Designing a minibinder against a bacterial 2'-5' RNA ligase

The surface this binder covers is a mixed one: greasy patches of proline, valine and alanine lie beside arginines and acidic residues, spread over helices, strands and loops. The target is a 2'-5' RNA ligase from Actinomycetes, possibly one domain of it, and the binder is a minibinder of 66 residues. Structures and binding outcomes here are all computed predictions, not laboratory findings.

Target sequence: MVEPTQTAVIVPVAAAEPAVADHRSRLDQSAAWGVPAHVTVLYPFVPPADVDPDVVRRLREACAAVPAFDCAFAECAWFGDDVLWLAPEPDRPFRALTERVCDAFPGVLPYGGRFEDVVPHLTVGEARLGSAAELRRVAAEVGVALPVATRIDRARLIAGTDHPGSWRTVAELPLGPPIPTLAGN
Starting design: MSYFIFFNDEDLKKELLKKPNIEVEVLDEPYEDSDGNEYIDYLTFFKDLDTGKKYLITGKELKKKN

Co-folded model of the target and the binder:
């Protein structure tokens, strides 16, 4: 068994798999590593060797502070011509997850601090692994399967390497109870 | 001190539980998968006081099949 070298916190989106899995298998490096369709909460997270009981408790507390929520991935979006992704609506609870986890782990910055603002997204593919023309065709095909609606009720701590199929689940990180809809004005 | 992570390694878990100078801490968390099956997510942390080695053994137990 190859020892993990990296960890991440993600939200898996099983409901999106029928629409995106075949495209991701060719066009998304994280799929080659064994990561399912997801929205990243925080990557890189702590070194695998630092995952002790306190880290897991703090992660679970951070995630439990965000209520479970309904989400729809209704539109394709782009970073330039380079990355095709699905936009979650609402995206604010994903931002809240990242904020809570970062608050619990000062000094762990999204993407190592390379970006000032991280937009929640579900990657479908990258042009560098195919072509921009292929991504445009993929966007049209995926668009037929949208919207994808689901309940988001947990994150995952995952660990792996840069080798194929290496990423595995370390811990499930349930979100908090959903907020009931209040009626009566 | 560094933890070595082992995924679903029940044989190593059983071996470690037999050691005379072993510290054990278990974190559990119930969850439900997308098919409605209920699990308990177990993380078992070991510290071998003789060697100083630390282990995290992951595992899941099916509680209720839907």
């Amino acid at each position: 068994m190859v020892e993990p070298t990296q960890t991440a916190v993600i939200v898996p989106v099983a409901a999106a798999e029928p629409a995106v899995a075949d495209h991701r298998s060719r066009l998304d490096q994280s799929a080659a590593w064994g990561v399912p369709a997801h929205v990243t909460v925080l990557y890189p997270f702590v070194p695998p060797a630092d995952v002790d009981p306190d880290v897991v408790r703090r992660l679970r507390e951070a995630c439990a502070a965000v209520p479970a929520f309904d989400c729809a991935f209704a539109e394709c979006a782009w970073f330039g011509d380079d990355v095709l992704w699905l936009a979650p609506e609402p995206d604010r609870p994903f931002r809240a997850l990242t904020e809570r986890v970062c608050d619990a782990f000062p000094g762990v910055l999204p993407y190592g601090g390379r970006f000032e603002d991280v937009v929640p997204h579900l990657t479908v593919g990258e042009a560098r692994l195919g072509s921009a023309a292929e991504l445009r065709r993929v966007a049209a095909e995926v668009g037929v399967a949208l919207p994808v609606a689901t309940r988001i009720d947990r994150a995952r701590l995952i660990a792996g390497t840069d080798h194929p199929g290496s990423w595995r689940t370390v811990a499930e990180l349930p979100l908090g109870p959903p907020i009931p809809t209040l009626a009566g004005n | 001190m560094s933890y070595f992570i082992f995924f679903n390694d029940e044989d190593l878990k059983k071996e470690l539980l037999k050691k005379p100078n072993i510290e054990v801490e278990v974190l559990d968390e119930p969850y439900e998968d997308s098919d409605g099956n209920e699990y308990i997510d177990y993380l078992t942390f070991f510290k071998d006081l003789d060697t100083g080695k630390k282990y995290l053994i992951t595992g899941k137990e099916l509680k209720k099949k839907n």

In the starting model, binder strand 1 runs near the target's Glu3, Pro4 and Arg168 to Val170. Binder Leu27, Leu43 and Phe45 cover the target's Pro53 and Val56, while Glu29, Tyr31 and Asp41 face its Arg60, Glu172 and Pro174. Each variant below is compared with the parent, meaning the best design so far.

1. Q: What do Glu29→Asp on strand 3 and Leu43→Arg on strand 4 do together? A: Predicted binding is weaker, so the parent stays. Glu29 lay against the target's Arg60 and Pro174; Asp29 forms a salt bridge with Arg60 but leaves Pro174. Leu43 covered the target's Val56, whereas Arg43 moves to Ala171 and sits close to Arg60. Two positive charges side by side probably cost something, though the edits are not separated.

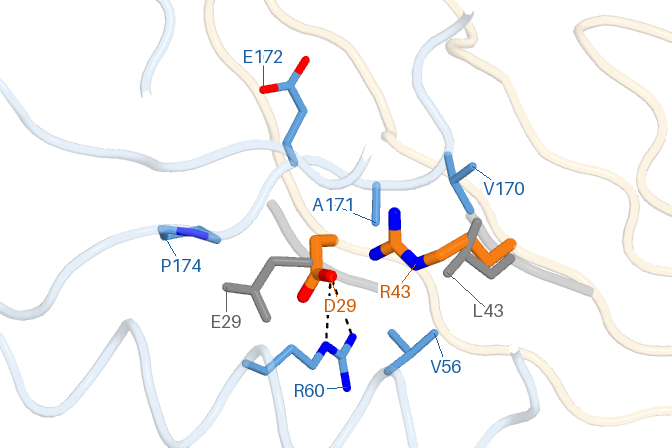
Leu43→Arg and Glu29→Asp, with the old side chains gray, the new ones orange, and the target's Val56, Arg60, Val170, Ala171, Glu172 and Pro174 blue. Each close-up shows one of several predicted models, with close polar atoms joined by dashes; the text follows the consensus of the predictions, so the two can differ.

2. Q: How does the parent respond to Glu25→Met on strand 2 with Tyr31→Phe/Glu32→Asn on strand 3? A: The calculation favors this variant, and all three edits carry forward. Met25 keeps the contact with the target's Pro53 but gives up Glu25's salt bridge with Arg57. Phe31 still touches Glu172 and now also Arg154. The backbone of residue 32 holds its hydrogen bond to Arg154 either way. Phe31 keeps an aromatic ring while shedding a polar group, which may help, but no single edit can be credited.

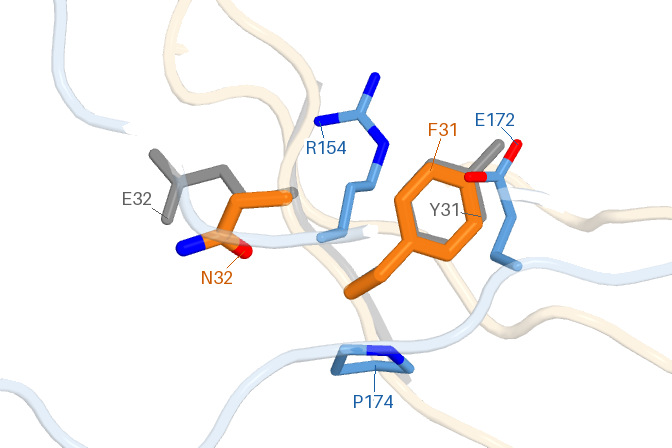
Tyr31→Phe and Glu32→Asn beside the target's Arg154, Glu172 and Pro174.

3. Q: What follows from Leu27→Ile in a loop, Glu29→Asp on strand 3 and Phe45→Pro on strand 4? A: Predicted binding is much weaker, and the parent is kept. Leu27 rested on the target's Pro53, Val56 and Arg57; Ile27 only grazes Pro53 and Arg60. Asp29 gains a salt bridge with Arg60 and stays near Pro174. Pro45 keeps Pro53 but loses Asp52, perhaps because it is smaller than phenylalanine. Contacts from binder Tyr3, Ile5 and Asn32 vanish as well, so the damage is spread widely.

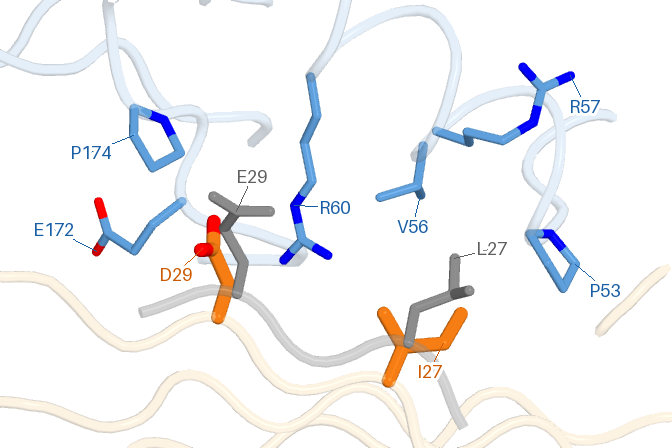
Glu29→Asp and Leu27→Ile near the target's Pro53, Val56, Arg57, Arg60, Glu172 and Pro174.

4. Q: Can tyrosine serve at two of these places, with Leu27→Tyr/Glu29→Tyr, alongside Tyr42→Phe on strand 4? A: This variant is strongly disfavored by the calculation, and the parent remains. Tyr27 holds the target's Pro53 and gains a backbone hydrogen bond to Arg60, but loses Val56 and Arg57. Tyr29 keeps Pro174 and drops Arg60, to which, being neutral, it likely has less to offer than glutamate. Residue 42 has no lasting target contact before or after.

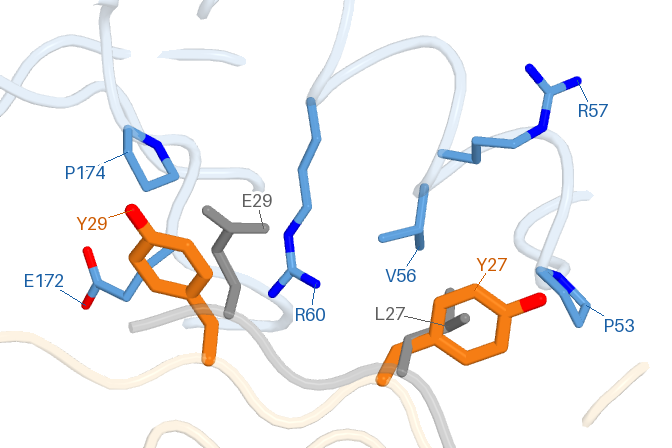
Leu27→Tyr and Glu29→Tyr near the target's Pro53, Val56, Arg57, Arg60, Glu172 and Pro174.

5. Q: What if nonpolar side chains are exchanged or added, with Leu43→Val on strand 4 and Leu56→Phe/Thr58→Ile on strand 5? A: Predicted binding drops sharply, leaving the parent in place. In the parent, Leu43 covers the target's Val56, Leu56 lightly meets Val51 and Val170, and Thr58 rests on Val170. The variant's position on the target is not modelled reliably, so its contacts cannot explain the result.

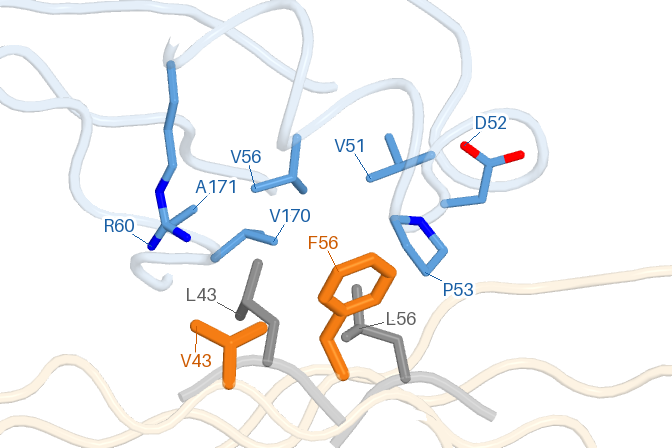
Leu56→Phe and Leu43→Val near the target's Val51, Asp52, Pro53, Val56, Arg60, Val170 and Ala171.

6. Q: What do Phe31→Pro on strand 3 and Phe45→Tyr on strand 4 bring? A: A large predicted loss, so neither edit is kept. The parent's Phe31 sits against the target's Arg154 and Glu172, and its Phe45 against Asp52 and Pro53. Proline lacks the aromatic ring at 31, a plausible handicap. No trustworthy placement of the variant exists, however, and the cause stays open.

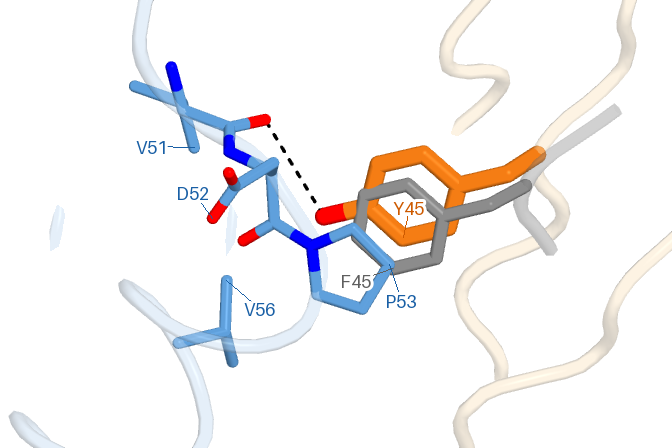
Phe45→Tyr near the target's Val51, Asp52, Pro53 and Val56.

7. Q: How does Asn32→His on strand 3 fare with Asp41→Asn on strand 4? A: Predicted binding is stronger, and both edits join the parent. Asp41 made a salt bridge with the target's Arg60 and a hydrogen bond to the backbone of Glu172. Asn41 replaces the first with a hydrogen bond, keeps the second and adds contact with Ala171. A neutral side chain probably sits more easily beside the acidic Glu172. His32 keeps the backbone hydrogen bond to Arg154. Elsewhere, binder Leu27 gains a backbone hydrogen bond to Arg60, Thr58 gains one to the backbone of Val170, and Phe45 reaches Val56; contacts from binder Tyr3 and Lys60 are lost. The two edits are not tested apart.

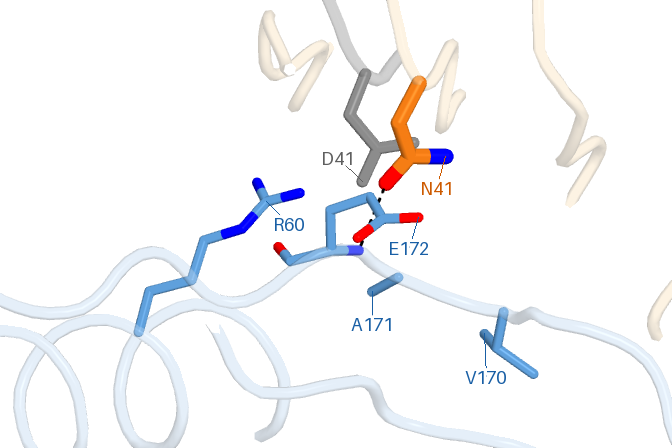
Asp41→Asn near the target's Arg60, Val170, Ala171 and Glu172.

8. Q: Do Tyr3→Val in a loop, Phe7→Leu on strand 1 and Phe31→Met on strand 3 suit the surface? A: The calculation disfavors them heavily, and the parent stands. Val3 trades the target's Asp52 and Pro53 for Pro4, Pro48 and Ala49. Leu7 keeps only Arg168, losing Pro4, Thr169 and Val170, as might be expected of a smaller side chain. Met31 leaves Arg154 and Glu172 for Arg60 and Pro174. New backbone hydrogen bonds from binder Ile5 and Ser34 do not rescue the prediction.

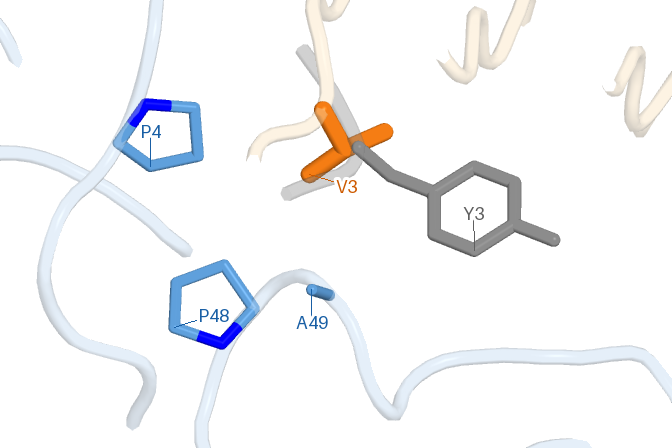
Tyr3→Val near the target's Pro4, Pro48 and Ala49, with the old binder laid onto the new pose.

9. Q: And larger rings, with Tyr3→Trp/Phe7→Trp, plus Phe31→Ile? A: Predicted binding is far weaker, and the parent is retained. Trp3 actually touches more of the target, from Ala49 to Pro53. Trp7 gains a hydrogen bond to the backbone of Thr169 but loses Val170, and Ile31 loses Arg154. Binder Asn41 also gives up its hydrogen bonds to Arg60 and to the backbone of Glu172; losing those polar contacts probably matters, although the three edits are entangled.

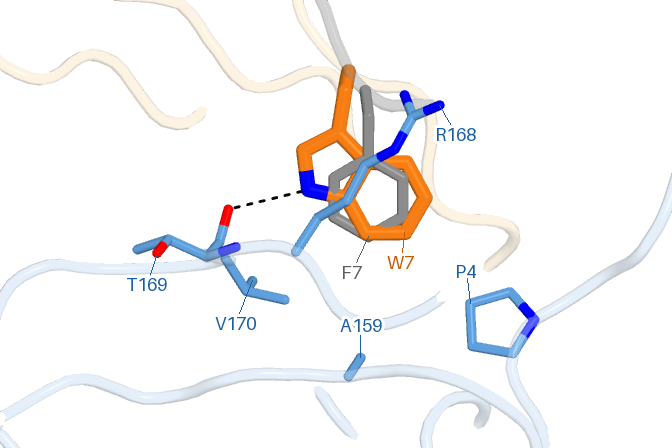
Phe7→Trp near the target's Pro4, Ala159, Arg168, Thr169 and Val170.

10. Q: What happens when glutamate returns on strand 2 as Met25→Glu, together with Leu43→Tyr on strand 4? A: The variant is predicted to bind much more weakly, and the parent holds. Met25 covers the target's Pro53, and Leu43 covers Val56 and Ala171. Glutamate is charged where methionine is nonpolar, a likely mismatch with proline. Since the variant's pose is uncertain, the contacts settle nothing, nor do they show which edit does the harm.

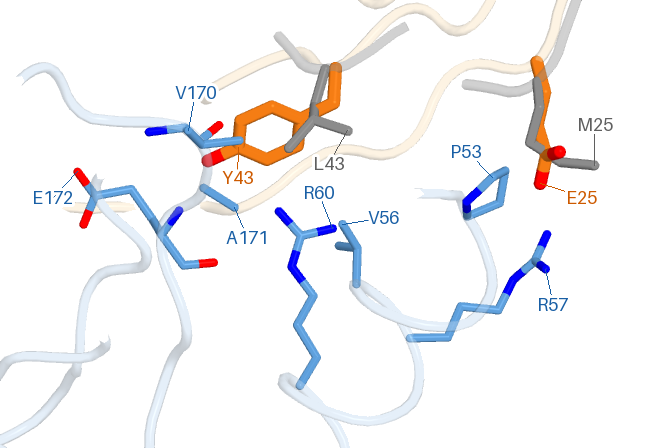
Leu43→Tyr and Met25→Glu near the target's Pro53, Val56, Arg57, Arg60, Val170, Ala171 and Glu172, with the variant laid onto the earlier design's pose.

11. Q: Does the parent accept Phe6→Tyr on strand 1 and Glu29→Asp on strand 3? A: No; the predicted loss is large. Residue 6 has no steady contact with the target in either design. Asp29 still meets the target's Arg60 but not Pro174, consistent with its shorter side chain. Asn41 loses both its hydrogen bonds, and Leu27 its backbone one to Arg60. Tyr3 regains a backbone hydrogen bond with Ala49, which is evidently not enough.

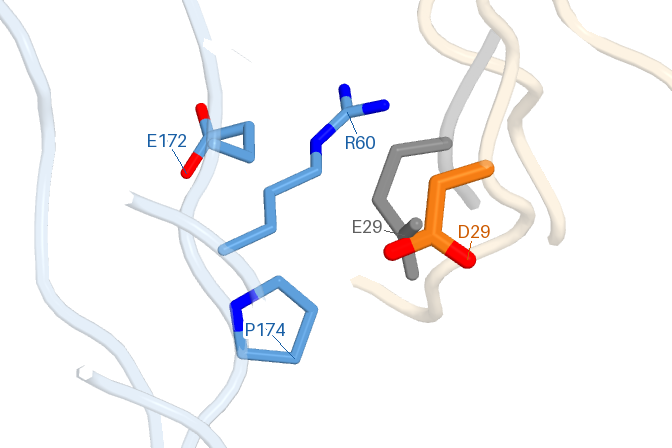
Glu29→Asp near the target's Arg60, Glu172 and Pro174.

12. Q: What is the effect of Ile5→Met on strand 1 with Thr58→Tyr on strand 5? A: Predicted binding is much weaker, so the parent is unchanged. Ile5 only brushes the target's Pro48, while Thr58 rests on Val170 and hydrogen-bonds to its backbone. Tyrosine is far bulkier than threonine and may not fit there. That is only a guess, as the variant has no dependable modelled pose.

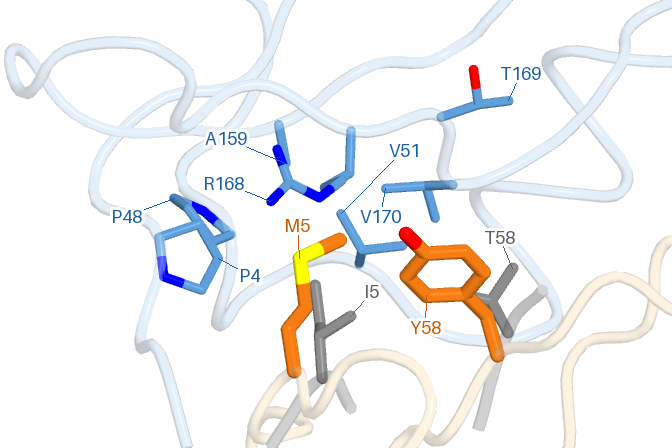
Ile5→Met and Thr58→Tyr near the target's Pro4, Pro48, Val51, Ala159, Arg168, Thr169 and Val170.

13. Q: What do two lysines and a longer amide do, as Phe6→Lys, Phe31→Lys and Asn41→Gln? A: The calculation strongly disfavors the combination, and the parent survives. Lys6 gains a salt bridge with the target's Glu3. Lys31, however, loses all steady contact, probably in part because its positive charge is unwelcome near Arg154. Gln41 still touches Glu172 but makes neither of Asn41's hydrogen bonds. Glu29 also loses Arg60 and Pro174, and Phe45 loses Val56.

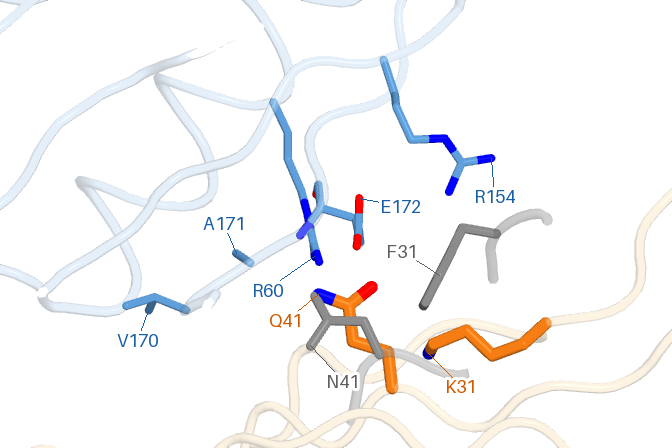
Asn41→Gln and Phe31→Lys near the target's Arg60, Arg154, Val170, Ala171 and Glu172.

14. Q: What changes with Phe4→Ile on strand 1 and Leu56→Asn on strand 5? A: Predicted binding is essentially level with the parent, which therefore stays. Phe4 lies against the target's Glu3, and Ile4 touches it only faintly. Residue 56 has slight contact with Val51 and Val170 as leucine or asparagine. These light contacts probably contribute little, though opposing effects could also cancel.

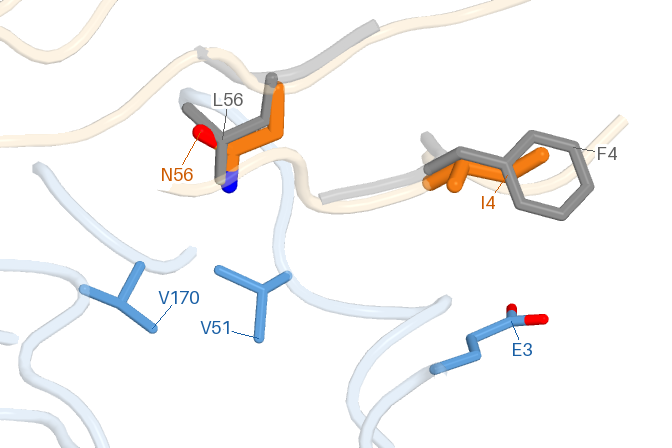
Leu56→Asn and Phe4→Ile near the target's Glu3, Val51 and Val170.

15. Q: How do Phe7→Trp on strand 1, Leu27→Trp in a loop and Phe45→Tyr on strand 4 perform? A: Badly, by a wide predicted margin, and none is adopted. Trp7 keeps the target's Arg168 and hydrogen-bonds to the backbone of Thr169, but loses Pro4 and Val170. Trp27 loses Arg57 and its backbone hydrogen bond to Arg60. Tyr45 loses Val56. The larger tryptophans probably fit less well, but blame cannot be divided.

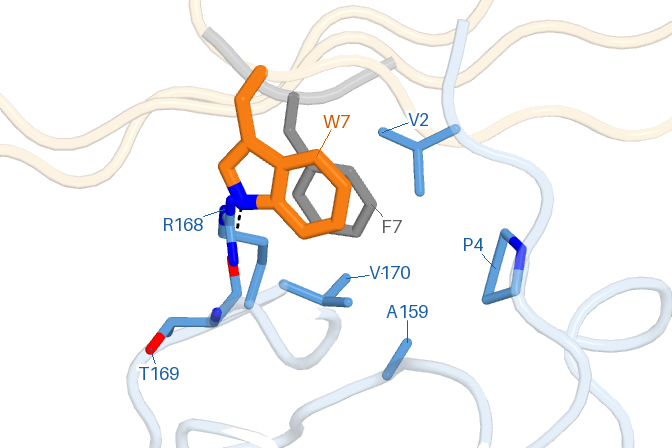
Phe7→Trp near the target's Val2, Pro4, Ala159, Arg168, Thr169 and Val170.

16. Q: What is predicted for Glu29→Asp, Phe45→His and Thr58→Pro, on strands 3, 4 and 5? A: Much weaker binding, so the parent is kept. Glu29 meets the target's Arg60 and Pro174, Phe45 meets Asp52, Pro53 and Val56, and Thr58 holds Val170. Proline cannot supply threonine's side-chain hydrogen bond, a likely cost. With no reliable pose for the variant, the contacts say no more.

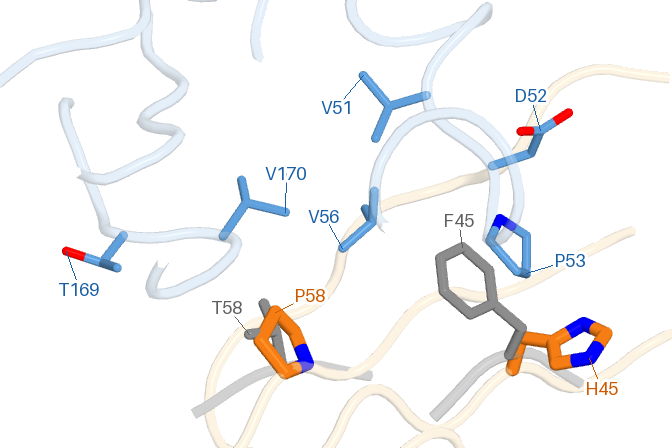
Phe45→His and Thr58→Pro near the target's Val51, Asp52, Pro53, Val56, Thr169 and Val170.

The best design overall is the variant from question 7. It differs from the start by Glu25→Met, Tyr31→Phe, Glu32→His and Asp41→Asn, and is predicted to bind more strongly than the start.

Final design: MSYFIFFNDEDLKKELLKKPNIEVMVLDEPFHDSDGNEYINYLTFFKDLDTGKKYLITGKELKKKN

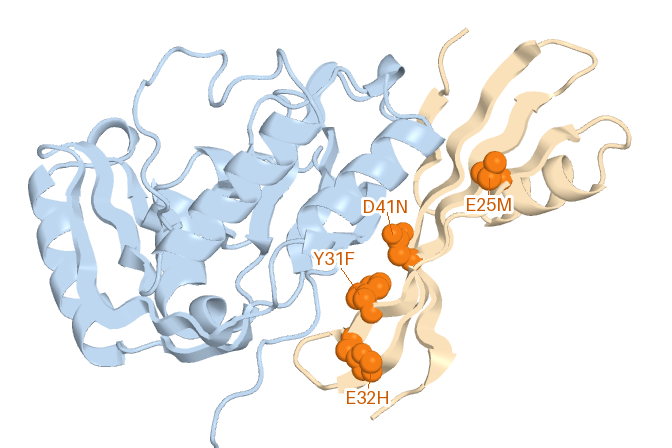
The whole final complex, with the target pale blue, the binder pale orange, and the side chains that differ from the start as orange spheres.

Q: What does this target want from a binder? A: The predictions favor nonpolar side chains over its Pro53 and Val56: Met25, Leu27, Leu43 and Phe45. Phe7 suits the strip from Pro4 to Val170, where leucine and tryptophan both appear in losing variants. At 31, an aromatic side chain near Arg154 and Glu172 looks best. Asn41 pairs well with Arg60 and the backbone of Glu172, and glutamine is no evident substitute. Glu29 and Thr58 are best left alone, as is Tyr3. Residue 32 bonds through its backbone, so its ideal side chain is unclear, while 4 and 56 seem more forgiving, at least for isoleucine and asparagine. Things to avoid are positive charge near Arg60 or Arg154, shortening Glu29, and swapping the core nonpolar residues, even for similar ones. Every variant combines edits, so these lessons about single positions remain tentative.